The target was an antibiotic biosynthesis monooxygenase from Bacteroidota, possibly a single domain of the full protein.

Target sequence: MIVRIVKMKFKEEHSSRFIEIYKTVKPFILKCKGCIAVNLLIDVNDSRVMSTISEWETENDLNQYRDSELFGITWSEVKQLFEDKPQANSYNKLESSL

The site lay on a helical face of the target. Ile21, Val25, Pro27, Phe28, Leu70 and Ile73 supplied nonpolar surface, alongside Thr24 and Thr74 and the charged Arg17, Glu20, Lys31, Glu69 and Glu77. An 89-residue minibinder met this face mainly with its helices 1 and 4.

Starting binder: DEELRELAERLRRFTEEFARAVIEEGDEDEIRAMLEEFAELFREIAKDSKKEYEEFKRKLSEAKNFDSLAGVFVAGYFKLMDILREAQQ

All structures and effects on binding described here came from modeling, and none was tested by experiment. Each trial mutated the incumbent, the best design up to that point, and was judged against it.

## Trial 1: positions 15 and 19

Mutating Thr15 to His and Ala19 to Tyr, both in binder helix 1, was predicted to destabilize the complex. His15 rested on target Thr24, which threonine had only grazed, and Tyr19 lay against target Pro27 as alanine had. In helix 4, binder Tyr77 lost its hydrogen bond to target Glu20, and binder Phe78 traded target Ile73 for Thr24. The added bulk may have shifted the binder, though neither mutation could be blamed alone. Both were dropped.

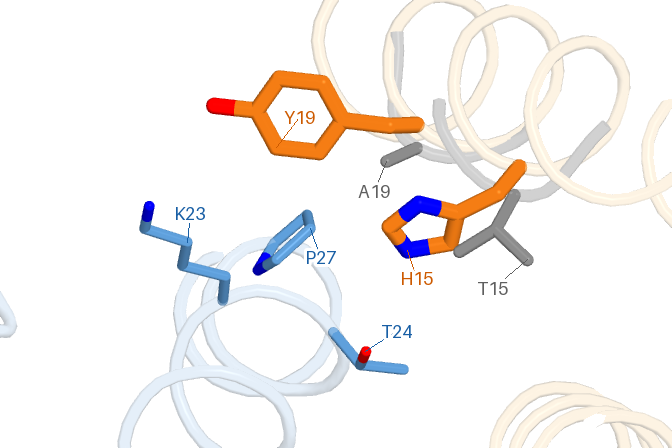
Thr15 to His and Ala19 to Tyr near target Lys23, Thr24 and Pro27, with old side chains gray, new ones orange and target residues blue. Here and below, any dashes link polar atoms that lie close in one sampled model; the discussion ignores those that don't recur across predictions.

## Trial 2: position 77

Tyr77 to Val, in binder helix 4, was predicted to be advantageous. Tyrosine had hydrogen-bonded to target Glu20 and leaned on Thr24. Valine kept only the Thr24 contact, which binder Phe78 now shared. A compact side chain may have let the helix settle better, outweighing an exposed hydrogen bond that competed with water. Val77 entered the incumbent.

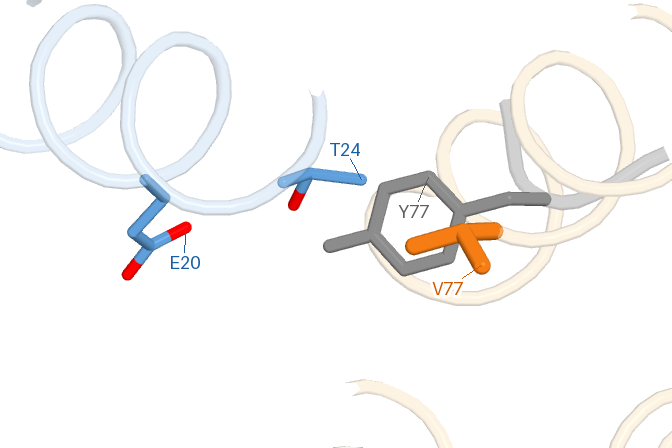
Tyr77 to Val beside target Glu20 and Thr24.

## Trial 3: position 71

Changing Gly71 to Asn in helix 4 was predicted to stabilize the complex. Glycine had scarcely reached target Ile73, whereas asparagine packed against both Ile73 and Glu69 and hydrogen-bonded to the latter. Its amide could donate to the carboxylate, plausibly securing this edge of the site. Asn71 was carried forward.

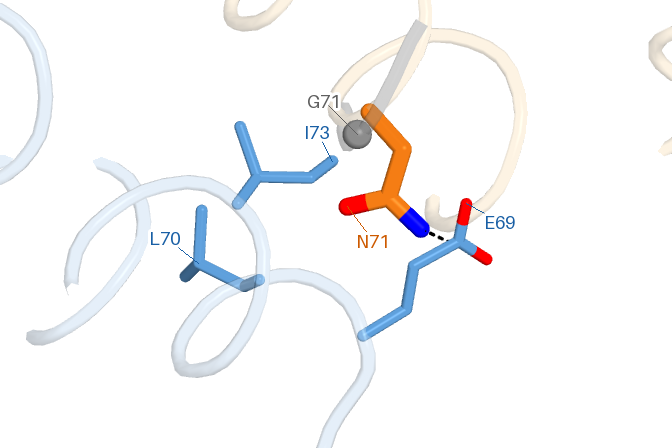
Gly71 to Asn with target Glu69, Leu70 and Ile73.

## Trial 4: position 23

Ile23 to Val, in helix 1, was predicted to be tolerated. Isoleucine had rested on target Pro27, while the shorter valine only brushed Pro27 and Lys31. That packing apparently contributed little. With no clear gain, the incumbent kept Ile23.

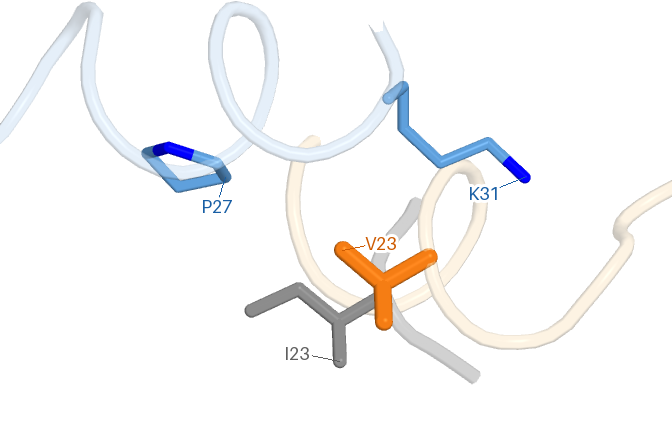
Ile23 to Val near target Pro27 and Lys31.

## Trial 5: position 74

Val74 to Tyr, in helix 4, was predicted to be severely damaging. Valine had nestled against target Phe28 and Leu70. Tyrosine retained these, reached target Val25, Ile73 and Thr74, and hydrogen-bonded to Thr74, but binder Thr15 and Val77 both lost touch with target Thr24. The ring probably propped the helices away from the surface, so a residue richer in contacts made a poorer overall fit. Val74 stayed.

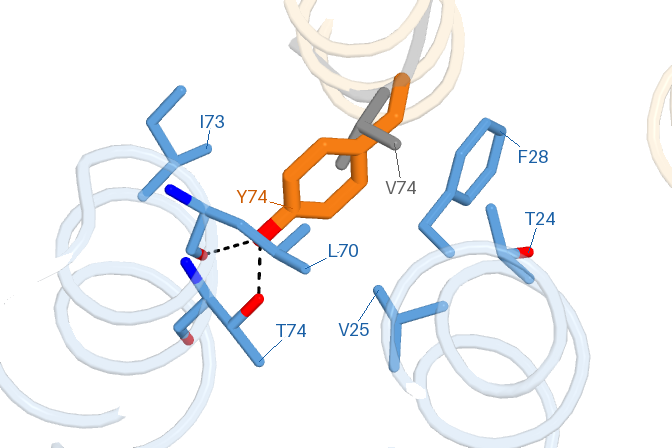
Val74 to Tyr among target Thr24, Val25, Phe28, Leu70, Ile73 and Thr74.

## Trial 6: position 19

Replacing Ala19 with Asp in helix 1 was predicted to weaken the complex. Both residues lay against target Pro27, so the contacts alone did not explain the loss. A carboxylate may have been costly to strip of water beside a nonpolar ring that offered no compensating charge. Alanine was retained.

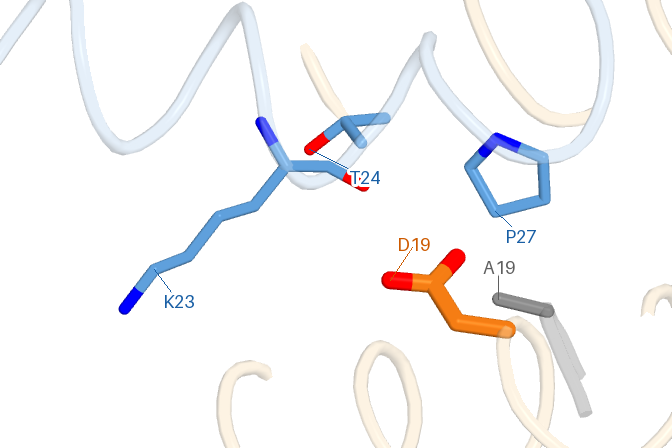
Ala19 to Asp near target Lys23, Thr24 and Pro27.

## Trial 7: position 85

Arg85 to Phe, near the end of helix 4, was predicted to be neutral. Arginine had lain against target Arg17, close to a like charge. Phenylalanine rested on target His14 instead, and binder Met81 gained contact with target Glu20. These exchanges seemed to balance, and Arg85 remained.

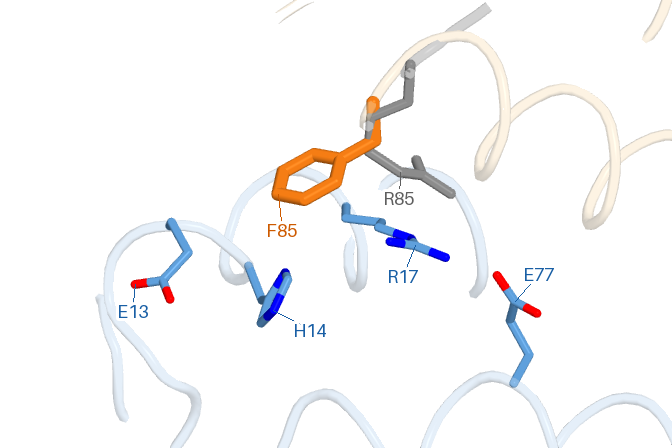
Arg85 to Phe with target Glu13, His14, Arg17 and Glu77.

## Trial 8: position 22

Predicted stability hardly moved when Val22 in helix 1 was mutated to Ile. Either residue packed against target Phe28 and Lys31, suggesting room for an extra methylene but no reward for it. The incumbent kept valine.

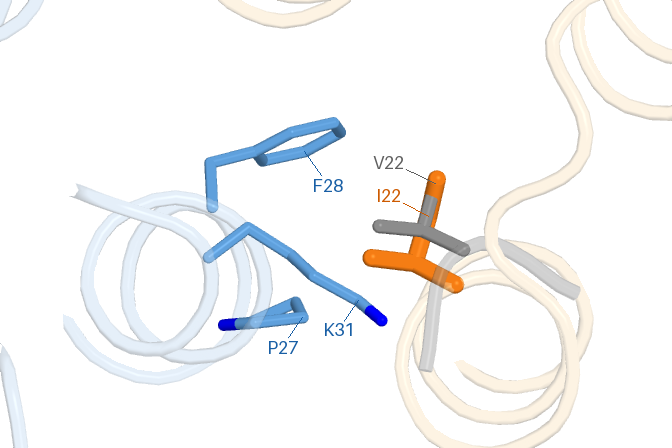
Val22 to Ile beside target Pro27, Phe28 and Lys31.

## Trial 9: position 22

Val22 to Arg was predicted to be damaging. Arginine touched the same target residues, Phe28 and Lys31, so the explanation probably lay in chemistry. It brought a positive charge near the lysine, at a spot that nonpolar valine and isoleucine had both suited. The mutation was discarded.

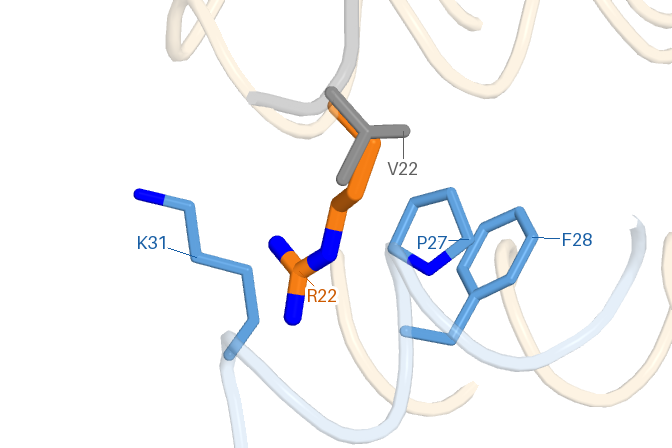
Val22 to Arg beside target Pro27, Phe28 and Lys31.

## Trial 10: position 75

Mutating Ala75 to Met in helix 4 made little difference to predicted binding. Methionine lay on target Ile73 just as alanine had, while binder Val74 lost contact with target Leu70. The flexible chain apparently fitted without finding anything new to grip, and Ala75 stayed.

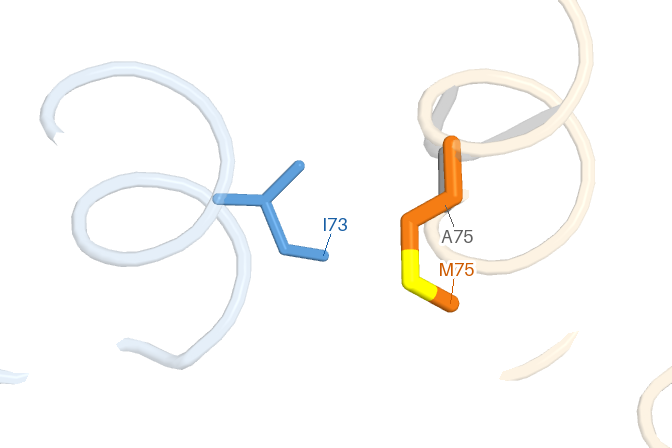
Ala75 to Met against target Ile73.

## Trial 11: position 81

Met81 to Gln, in helix 4, was predicted to stabilize the complex. Methionine had only skimmed target Glu20 and Ile21. Glutamine hydrogen-bonded to target Arg17 and Thr24 and packed against Arg17 and Glu20. Nearby, the backbone of binder Phe78 gained a hydrogen bond to Arg17, and binder Arg85 formed a salt bridge with Glu20.

Some packing was lost, between binder Thr15 and target Thr24 and between binder Phe78 and target Val25. Even so, an amide able to both donate and accept hydrogen bonds seemed better matched to this polar patch. Gln81 joined the incumbent.

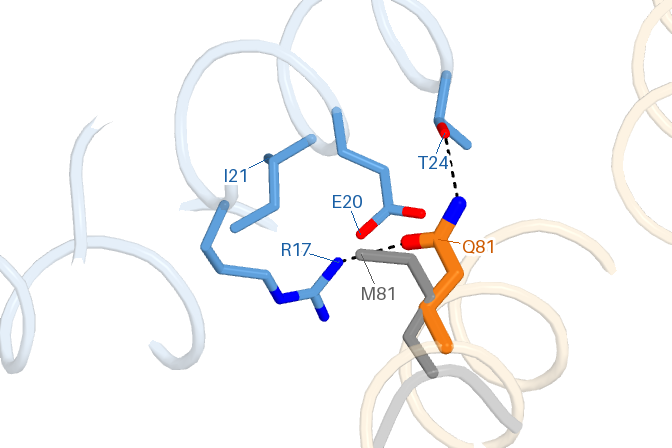
Met81 to Gln among target Arg17, Glu20, Ile21 and Thr24.

## Trial 12: position 85

Arg85 to Tyr was predicted to destabilize the complex. Tyrosine hydrogen-bonded to the backbone of target Glu13 but gave up arginine's packing on Arg17 and its salt bridge with Glu20. That bridge had been absent when phenylalanine was tolerated here, so arginine may have become more valuable once Gln81 arrived. It was kept.

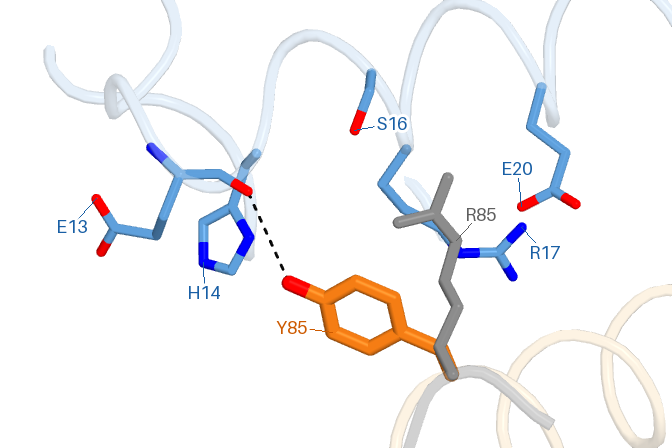
Arg85 to Tyr with target Glu13, His14, Ser16, Arg17 and Glu20.

## Trial 13: position 25

Glu25 to Ala, in the binder loop after helix 1, was predicted to be tolerated. Glutamate had formed a salt bridge with target Lys31, and alanine made no lasting contact. Exposed ion pairs often add little because water solvates the separated charges well, which may have applied here. The incumbent was unchanged.

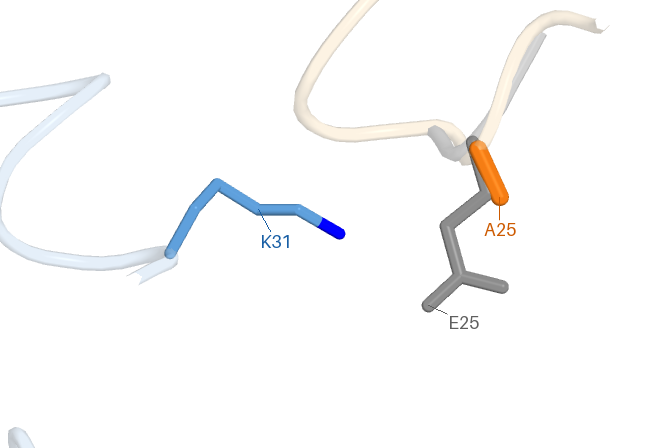
Glu25 to Ala near target Lys31.

## Trial 14: position 23

Swapping Ile23 for Leu left predicted stability about the same. Leucine preserved the contact with target Pro27 and added Lys31. As with valine, the amount of packing at this position seemed unimportant, and isoleucine remained.

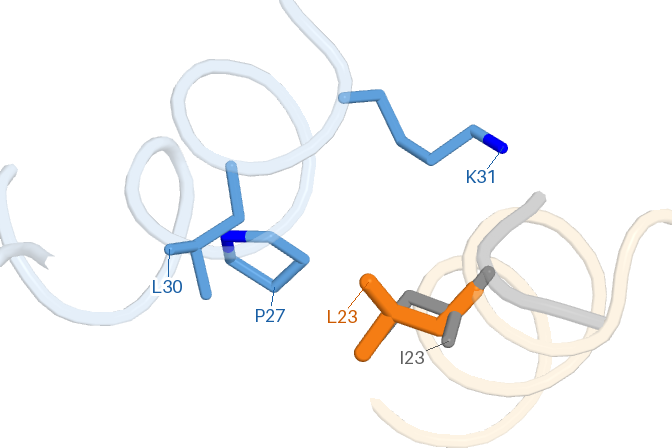
Ile23 to Leu near target Pro27, Leu30 and Lys31.

## Trial 15: position 75

Ala75 to Pro was predicted to be damaging. Proline still touched target Ile73, but binder Phe78 lost its backbone hydrogen bond to target Arg17 and exchanged target Thr74 for Val25. Unlike alanine and methionine, proline lacks the backbone NH that a helix needs, so it probably distorted helix 4. It was not adopted.

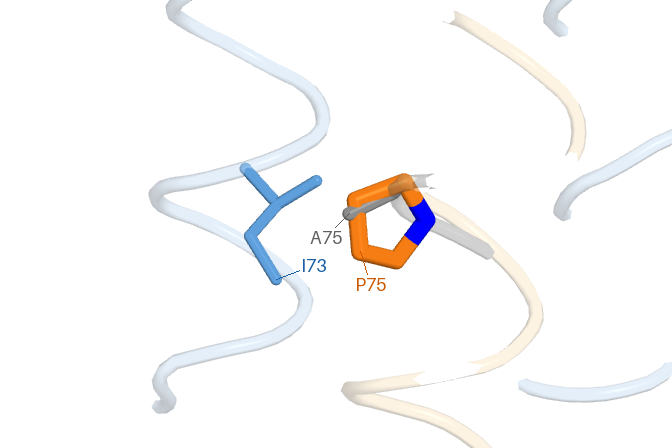
Ala75 to Pro against target Ile73.

## Trial 16: position 71

Reverting Asn71 to Gly was predicted to destabilize the complex greatly. The hydrogen bond and packing with target Glu69 vanished, leaving only a faint touch on Ile73. Binder Phe78 also lost its links to target Arg17 and Thr74, and new contacts of binder Phe66 and Phe78 with target Lys31 and Val25, respectively, did not compensate. Together with trial 3, this suggested that asparagine helped seat the whole helix. Asn71 stayed.

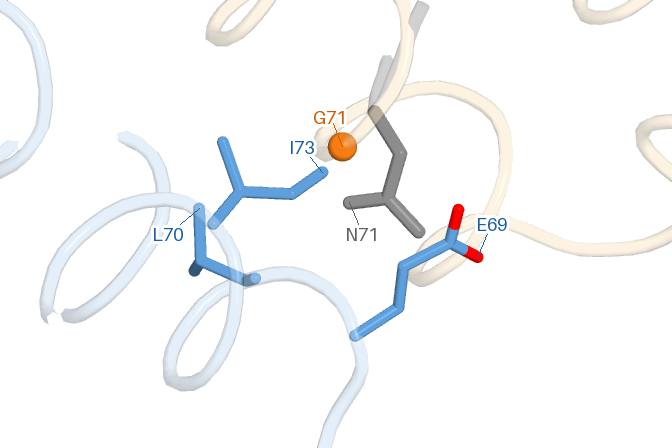
Asn71 to Gly with target Glu69, Leu70 and Ile73.

## Trial 17: positions 70 and 78

Ala70 to Val together with Phe78 to Leu, both in helix 4, was predicted to be advantageous. Val70 lay on target Phe28, as alanine had. Leu78 kept the backbone hydrogen bond to target Arg17 and the packing on Ile21, Thr24 and Glu77, but no longer reached target Ile73 or Thr74. Binder Val22 and Ile23 also drew away from target Lys31 and Pro27, respectively.

The contacts did not account for the gain. Valine may have covered Phe28 more fully, or leucine may have fitted more easily, but neither was tried alone. Both were carried forward.

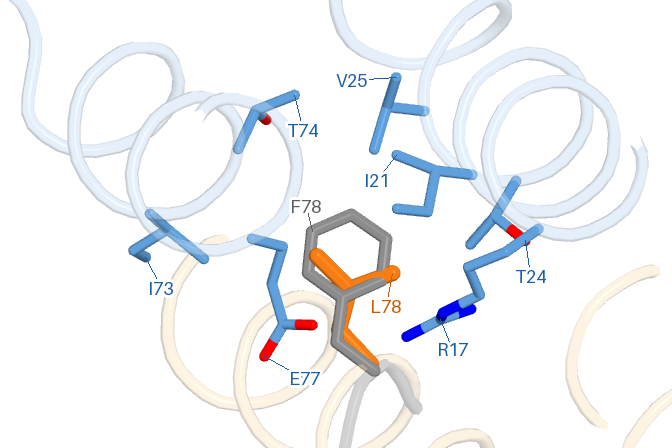
Phe78 to Leu among target Arg17, Ile21, Thr24, Val25, Ile73, Thr74 and Glu77.

## Trial 18: position 23

Ile23 to Lys was predicted to have no appreciable effect. Isoleucine by then only grazed target Pro27 and Lys31, and lysine grazed Lys31 alone. Tolerance even of a charge suggested that this position faced mostly solvent. Ile23 was retained.

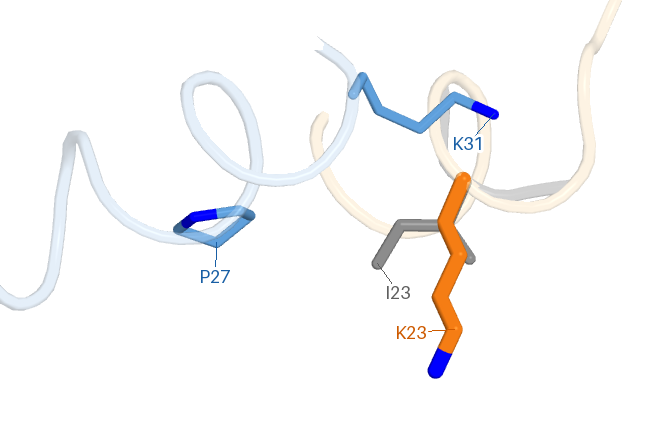
Ile23 to Lys near target Pro27 and Lys31.

## The resulting design

The best design came from trial 17 and carried Ala70 to Val, Gly71 to Asn, Tyr77 to Val, Phe78 to Leu and Met81 to Gln, all in helix 4. It was predicted to form a far more stable complex than the starting binder, with a confidently modeled interface.

Final binder: DEELRELAERLRRFTEEFARAVIEEGDEDEIRAMLEEFAELFREIAKDSKKEYEEFKRKLSEAKNFDSLVNVFVAGVLKLQDILREAQQ

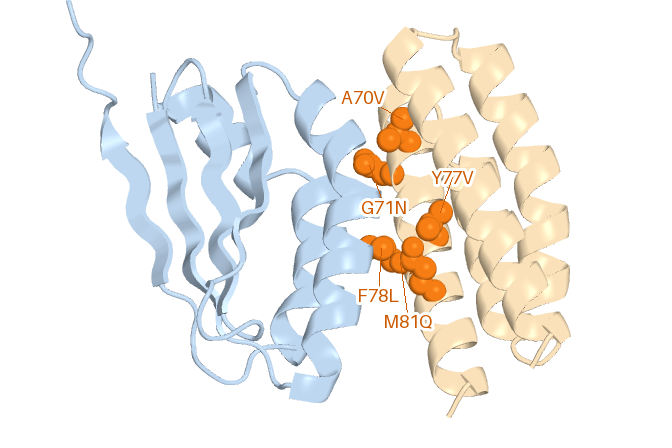
The whole final complex, with the target pale blue, the binder pale orange and side chains that differ from the start as orange spheres.

## What the target wanted

The predictions favored a nonpolar core around target Phe28, built from binder Phe18, Ala19, Val22, Val70, Phe73 and Val74. Modest side chains suited the rest of helix 4's contact strip, with Ala75 on target Ile73, Val77 on Thr24 and Leu78 on Ile21, although leucine was only assessed together with Val70.

On either side, the models favored polar partners. Binder Asn71 paired with target Glu69, Gln81 with Arg17 and Thr24, and Arg85 with Glu20 and Ser16. Binder Asp82 also formed a salt bridge with Arg17, but was never varied. Binder positions 23 and 25 appeared to matter little.

The predictions argued most strongly against tyrosine at binder position 74 and glycine at 71. They also disfavored aspartate at 19, arginine at 22, proline at 75, tyrosine at 77 or 85, and the pairing of His15 with Tyr19. Overall, they rewarded compact packing and well-placed amides more than added bulk.